User: The target is a RelE/ParE family toxin of a type II toxin-antitoxin system from Sphaerotilaceae, possibly one domain of it: MRARWTREARAQLKHQVHYLAERNRQAADRLYLDAHAAADLIARHPEFGRPIDPRVREWGIGREKRYLLRYVPKALVVDIVEFWHTAQERSLPA

The starting binder is this nanobody: QVQLQESGGGLVQAGGSLRLSCAASGSIFSSIPMGWYRQAPGKQREFVAISYSEQTFYAGSVKGRFTISRDNAKNTVYLQMNSLEPEDTAVYYCNVILESRDYWGQGTQVTVSA

Predicted structure:
Amino acid sequence: MRARWTREARAQLKHQVHYLAERNRQAADRLYLDAHAAADLIARHPEFGRPIDPRVREWGIGREKRYLLRYVPKALVVDIVEFWHTAQERSLPA
Amino acid sequence: QVQLQESGGGLVQAGGSLRLSCAASGSIFSSIPMGWYRQAPGKQREFVAISYSEQTFYAGSVKGRFTISRDNAKNTVYLQMNSLEPEDTAVYYCNVILESRDYWGQGTQVTVSA
């Protein structure tokens, strides 16, 4: 399978990278690379993520898991539907 | 482009141990997934172990017996295989996922005799 980022998830990633870059450009560059590497990994192993409901799984980025991806496995692709900092995890509807 | 070179395969008796190495050439970020797959004759290639961002993941059949480790300074991943059984006999392939593409080594044969 391959990863496909929704418009919303791409915007969320861009927001987090930009926010981090104002404080630490090297960390922002790393976050961008880590997010895409994580998407590539879960596209090959969609079972690795934690199920949060029958359709949606969740994957932590990096050893400290400060950022999360949510994704939906489908027949030919894995849709990356959300990306956020863990301090913001309660702001999204189920 | 990434080129991968496996080493460390061979013949070993059941209960024995073997250590595989895979060196990657080219530019590899430390968070890029690197891992091992294996293919026994007449079977499909199956997942064995993967290292990603200082985390490790194992197939259920090898958990507790195999250990993946990674030296990011050398762009090298290792697979320590303990308590080997005949069903571990396969060609073991190193894998890197970079820019949505899979890169594979040529494979190294592991044969476990009873």
């Amino acid at each position: 399978m391959r990863a496909r980022w929704t418009r919303e998830a791409r915007a969320q990633l861009k927001h987090q990278v930009h926010y981090l870059a104002e404080r630490n450009r090297q960390a922002a560059d790393r976050l961008y690379l880590d997010a895409h590497a994580a998407a590539d990994l879960i596209a090959r192993h969609p079972e690795f993520g934690r199920p949060i409901d029958p359709r949606v799984r969740e994957w932590g980025i990096g050893r400290e898991k400060r950022y999360l991806l949510r994704y939906v496995p489908k027949a030919l692709v894995v849709d990356i539907v959300e990306f956020w900092h863990t301090a913001q995890e309660r702001s999204l509807p189920a | 482009q990434v080129q991968l070179q496996e080493s460390g395969g061979g013949l070993v008796q059941a209960g024995g141990s073997l250590r595989l190495s895979c060196a990657a050439s080219g530019s590899i970020f430390s968070s890029i997934p690197m891992g091992w797959y294996r293919q026994a004759p007449g079977k499909q290639r199956e997942f064995v172990a993967i290292s990603y961002s200082e985390q490790t993941f194992y197939a259920g059949s090898v958990k507790g017996r195999f250990t993946i480790s990674r030296d990011n300074a050398k762009n090298t991943v290792y697979l320590q295989m303990n308590s080997l059984e005949p069903e571990d006999t396969a060609v073991y392939y190193c894998n890197v996922i970079l820019e949505s593409r899979d890169y594979w080594g040529q494979g190294t044969q592991v044969t476990v005799s009873a």

How does it sit?

Advisor: All structures and outcomes here are computed predictions, not laboratory measurements. Numbering runs sequentially along each chain, without an antibody scheme.

Binder P33, I50 and Y52 gather around the target's helical L41, while Y37, F47 and F57 cover target H45, F48 and W59. In CDR1, S31 hydrogen-bonds to target D34. In CDR3, I97 and S100 meet target D40 and R44, and D102 forms a salt bridge with R44.

User: What does S53K+I97L do?

Advisor: Predicted affinity increases, making this variant the running best. Binder S53 rested against target G62, whereas K53 forms a salt bridge with target D34. L97 keeps isoleucine's contacts with target D40 and R44 and adds hydrophobic L41. Either substitution could help, and this variant cannot separate them.

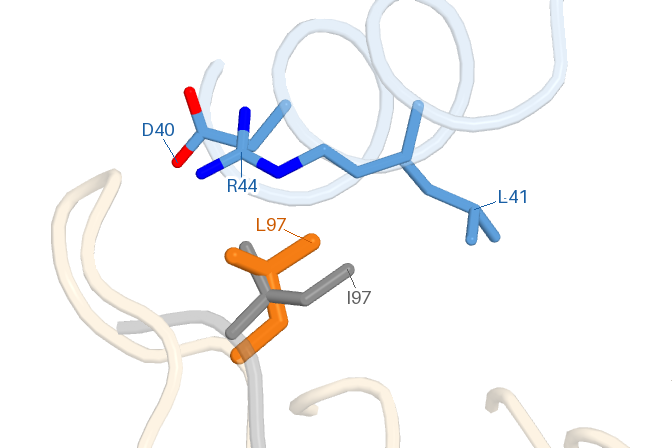
I97L beside target D40, L41 and R44, with the old side chain gray, the new one orange and target residues blue. The close-ups each come from a single predicted structure, whose polar contacts are dashed; the description keeps to bonds found in a majority of the models.

User: And E54G on top of that?

Advisor: It increases predicted affinity and is carried forward. Binder E54 starts out paired with target R63 but has no consistent partner in the running best, and G54 only grazes R63. Its neighbors gain: Y52 and K53 reach target I61, and K53 also meets G62, though Y52 leaves A37. Glycine's flexibility may let CDR2 settle closer.

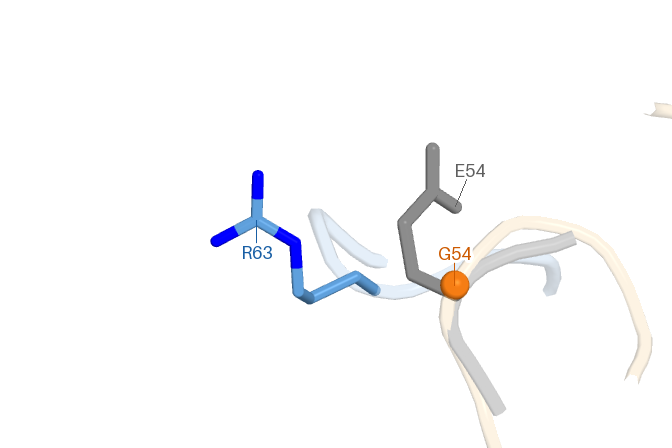
E54G near target R63.

User: What about going back with L97I?

Advisor: Predicted affinity decreases sharply, so leucine stays. Isoleucine still touches target D40 and R44 but loses L41, and CDR2 gives up target I61 and G62. This isolates leucine's value in the current design. The two are isomers, so shape probably matters: leucine branches farther from the backbone.

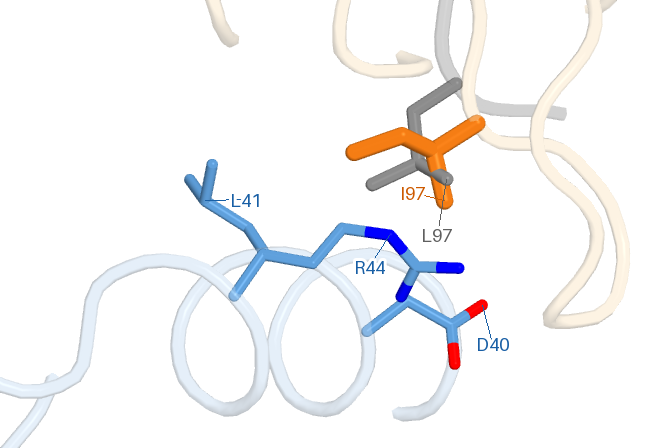
L97I with target D40, L41 and R44.

User: How does L97Y fare?

Advisor: There is a large decrease in predicted affinity, and the running best stands. Tyrosine cannot be placed reliably, so its contacts are unknown. Its ring may not fit where leucine meets target D40, L41 and R44.

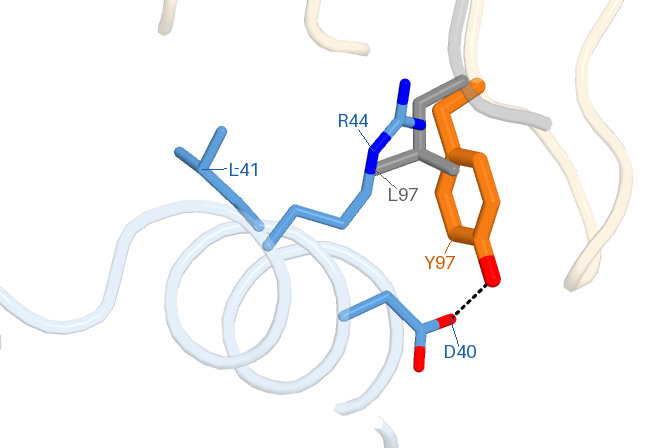
L97Y with target D40, L41 and R44.

User: What happens with S31M in CDR1?

Advisor: Predicted affinity decreases steeply, and S31 is retained. Methionine lies against target R30 and L33 but cannot replace serine's hydrogen bond to D34. CDR2 also loses target I61 and G62. The greasy contacts seem a poor trade for the polar one.

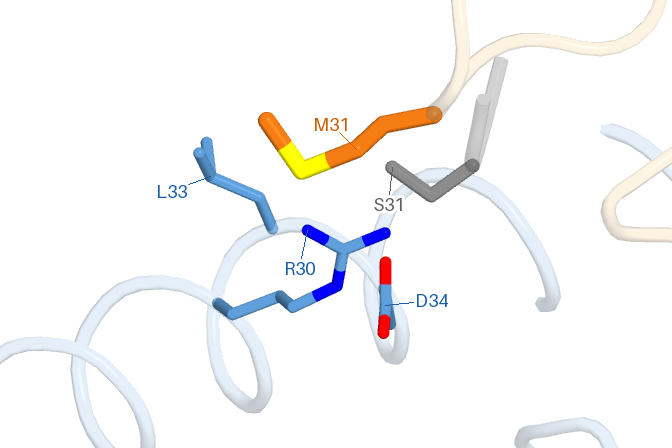
S31M with target R30, L33 and D34.

User: And D102W in CDR3?

Advisor: The variant is set aside with a large decrease in predicted affinity. Tryptophan touches target L41 and R44 but gives up aspartate's salt bridge to R44. Binder S31 also loses its bond to target D34, suggesting that the bulk shifts the fit more widely.

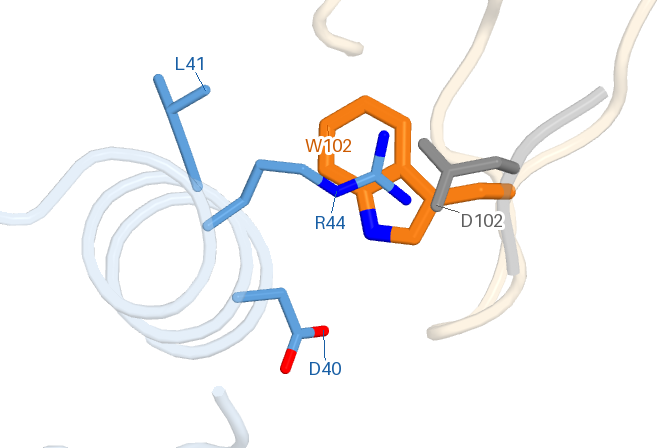
D102W with target D40, L41 and R44.

User: What does F57I do?

Advisor: Predicted affinity is essentially unchanged, and the running best keeps F57. Phenylalanine touches target F48 and W59, isoleucine only F48. Binder Q55 now contacts W59, which may compensate.

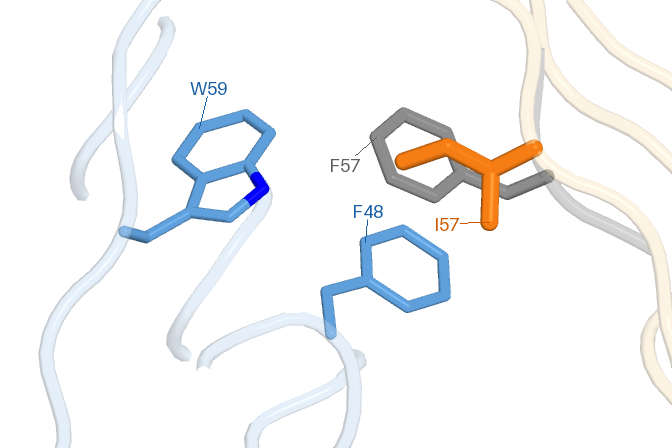
F57I with target F48 and W59.

User: How about S31N?

Advisor: It decreases predicted affinity, so serine remains. Asparagine is polar, yet it only brushes target R30, D34 and A37, and the hydrogen bond to D34 disappears. Binder K53 also loses its backbone bond with target R63. Together with methionine, this suggests that the position needs serine's short reach as well as its polarity.

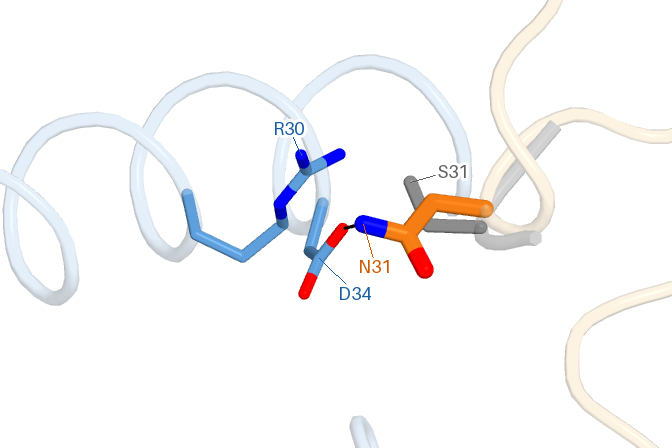
S31N with target R30 and D34.

User: And P33L?

Advisor: Predicted affinity decreases greatly, and proline is kept. Binder P33 rests against target L41, while leucine's placement is too uncertain to interpret. Proline's compactness or its restraint of the backbone may matter, but the contacts cannot tell us.

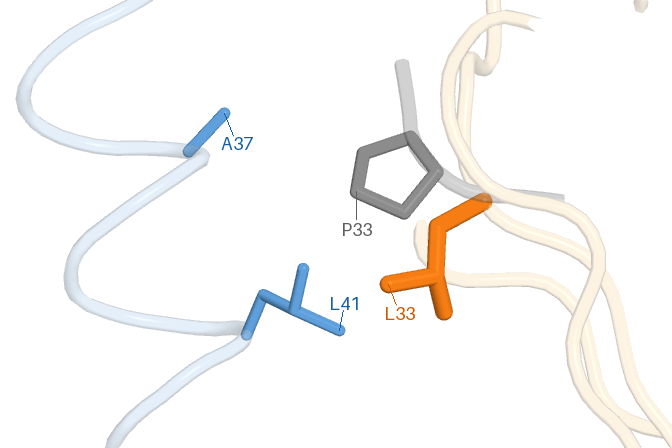
P33L with target A37 and L41.

User: What comes of Q55R in CDR2?

Advisor: A decrease in predicted affinity, which leaves Q55 in place. Glutamine hydrogen-bonds to the backbone of target G60 and G62. Arginine keeps the G60 bond and touches W59, but loses G62 and brings positive charge near target K65. The missing bond and the repulsion probably both cost something.

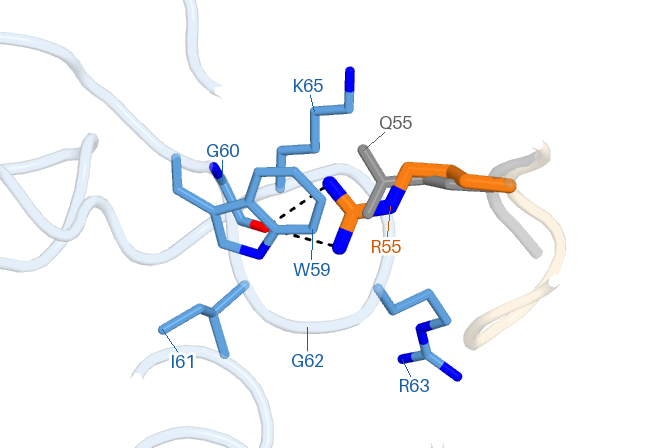
Q55R with target W59, G60, I61, G62, R63 and K65.

User: What about Y52F?

Advisor: Predicted affinity increases, and this becomes the running best. Removing the hydroxyl sacrifices a hydrogen bond to the backbone of target D34. The ring still contacts target A38, L41, W59 and I61, and adds A37. These neighbors are largely nonpolar, so a plain hydrophobic ring probably fits them well enough to outweigh the lost bond.

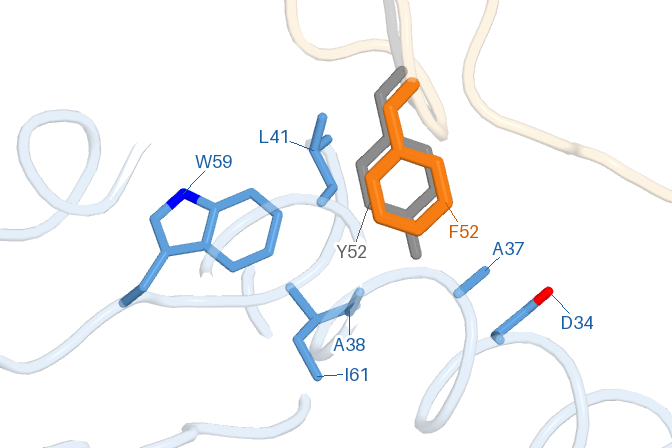
Y52F with target D34, A37, A38, L41, W59 and I61.

User: How does F57H+L97G do?

Advisor: Together they decrease predicted affinity, and neither is adopted. H57 keeps phenylalanine's contacts with target F48 and W59 and adds a hydrogen bond to W59. G97 loses leucine's hold on target D40, L41 and R44, and binder S100 loses its backbone bonds to D40 and R44. Glycine is the likelier cause, though neither substitution is isolated.

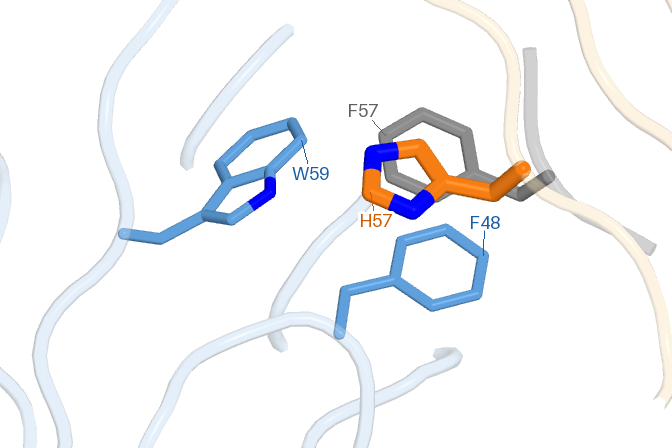
F57H with target F48 and W59.

User: And Q55R now that F52 is present?

Advisor: Predicted affinity again decreases, so glutamine stays. As before, arginine loses the bond to target G62 and approaches K65, while binder residues 52 and 53 lose target I61. The mismatch appears to hold with either ring at 52.

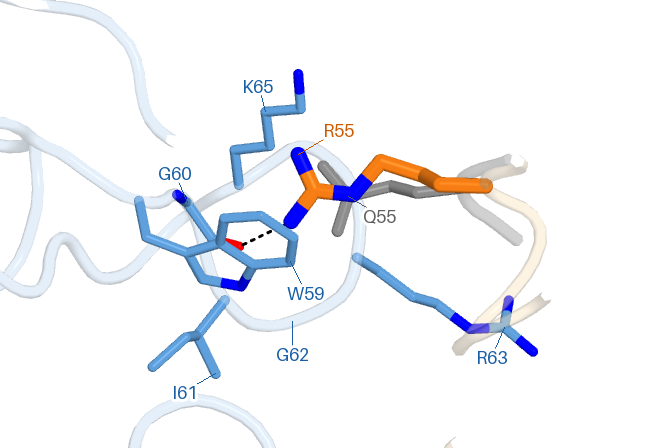
Q55R with target W59, G60, I61, G62, R63 and K65.

User: What does L97R give?

Advisor: Leucine is retained, because predicted affinity decreases. Arginine touches target D40 but loses L41 and puts its charge beside target R44. Binder Y37 and N95 gain hydrogen bonds to R44 while S100 loses one, apparently too little to offset the repulsion and lost hydrophobic contact.

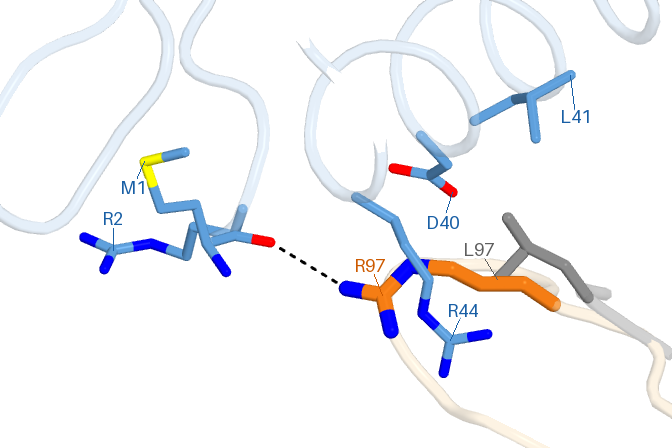
L97R with target M1, R2, D40, L41 and R44.

User: And E99R?

Advisor: Predicted affinity holds about level, and the running best is unchanged. Both glutamate and arginine merely skim target D40, which is probably why reversing the charge matters so little.

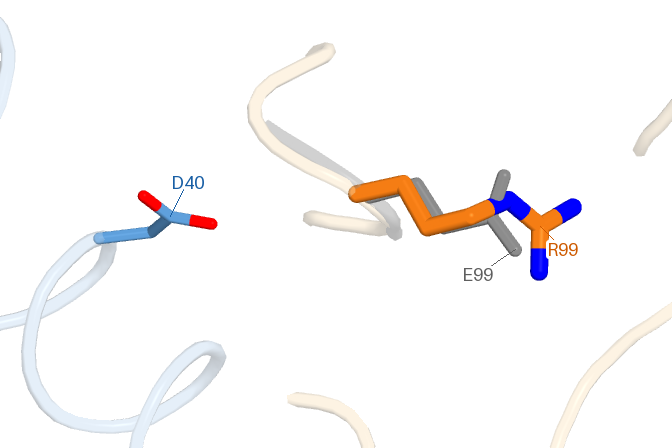
E99R near target D40.

User: What about S100N?

Advisor: There is no real change in predicted affinity, so S100 stays. Both residues use their backbone to hydrogen-bond to target D40 and R44. Serine's additional bond to D40 gives way to one from asparagine to R44, seemingly an even exchange.

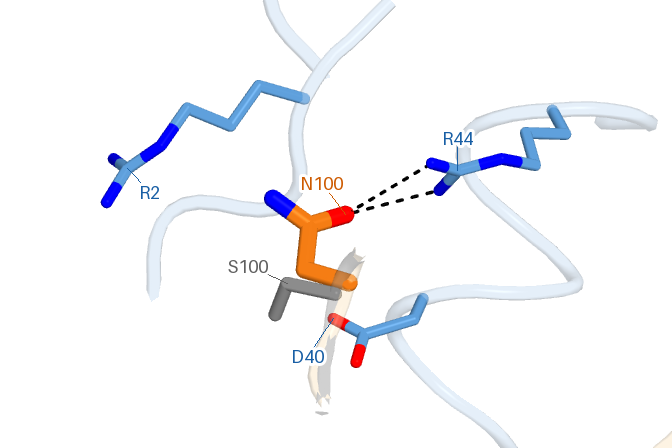
S100N with target R2, D40 and R44.

User: How does L97F fare?

Advisor: It decreases predicted affinity and is not kept. Phenylalanine touches target D40 and R44 but misses L41, and binder S100 loses its backbone bond to R44. As with isoleucine, hydrophobicity seems insufficient without the shape to reach L41.

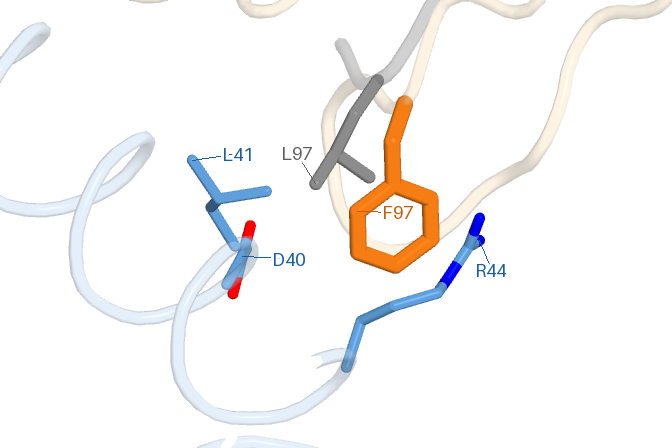
L97F with target D40, L41 and R44.

User: Which design is best overall, and what does this target want?

Advisor: The best carries Y52F+S53K+E54G+I97L, with a large increase in predicted affinity over the start and a confidently modelled interface: QVQLQESGGGLVQAGGSLRLSCAASGSIFSSIPMGWYRQAPGKQREFVAISFKGQTFYAGSVKGRFTISRDNAKNTVYLQMNSLEPEDTAVYYCNVLLESRDYWGQGTQVTVSA

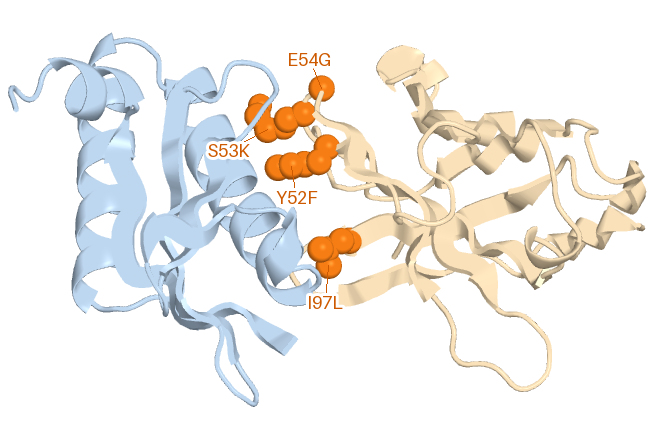
The whole final complex, with the target pale blue, the binder pale orange and side chains that differ from the start as orange spheres.

The predictions favor a closely fitted hydrophobic center around target L41, made by binder P33, I50, F52 and L97. Position 52 does better with phenylalanine than tyrosine, and 97 prefers leucine to every alternative tried. Binder Y37, F47 and F57 extend the interface over target H45, F48 and W59, with isoleucine tolerated at 57.

Around that center, they favor well-placed polar partners: a small hydrogen-bond donor at binder 31 for target D34, a neutral amide at 55 for the backbone of target G60 and G62, and a negative charge at 102 for target R44. Binder K53 also pairs with D34, though its contribution is not isolated, and glycine suits neighboring 54. Position 99 tolerates a charge reversal, and 100, whose backbone binds target D40 and R44, accepts serine or asparagine.

The predictions argue against larger side chains at binder 31 and 33, aromatic rings at 97 and 102, and arginine at 55 or 97, where it meets the positive charge of target K65 or R44.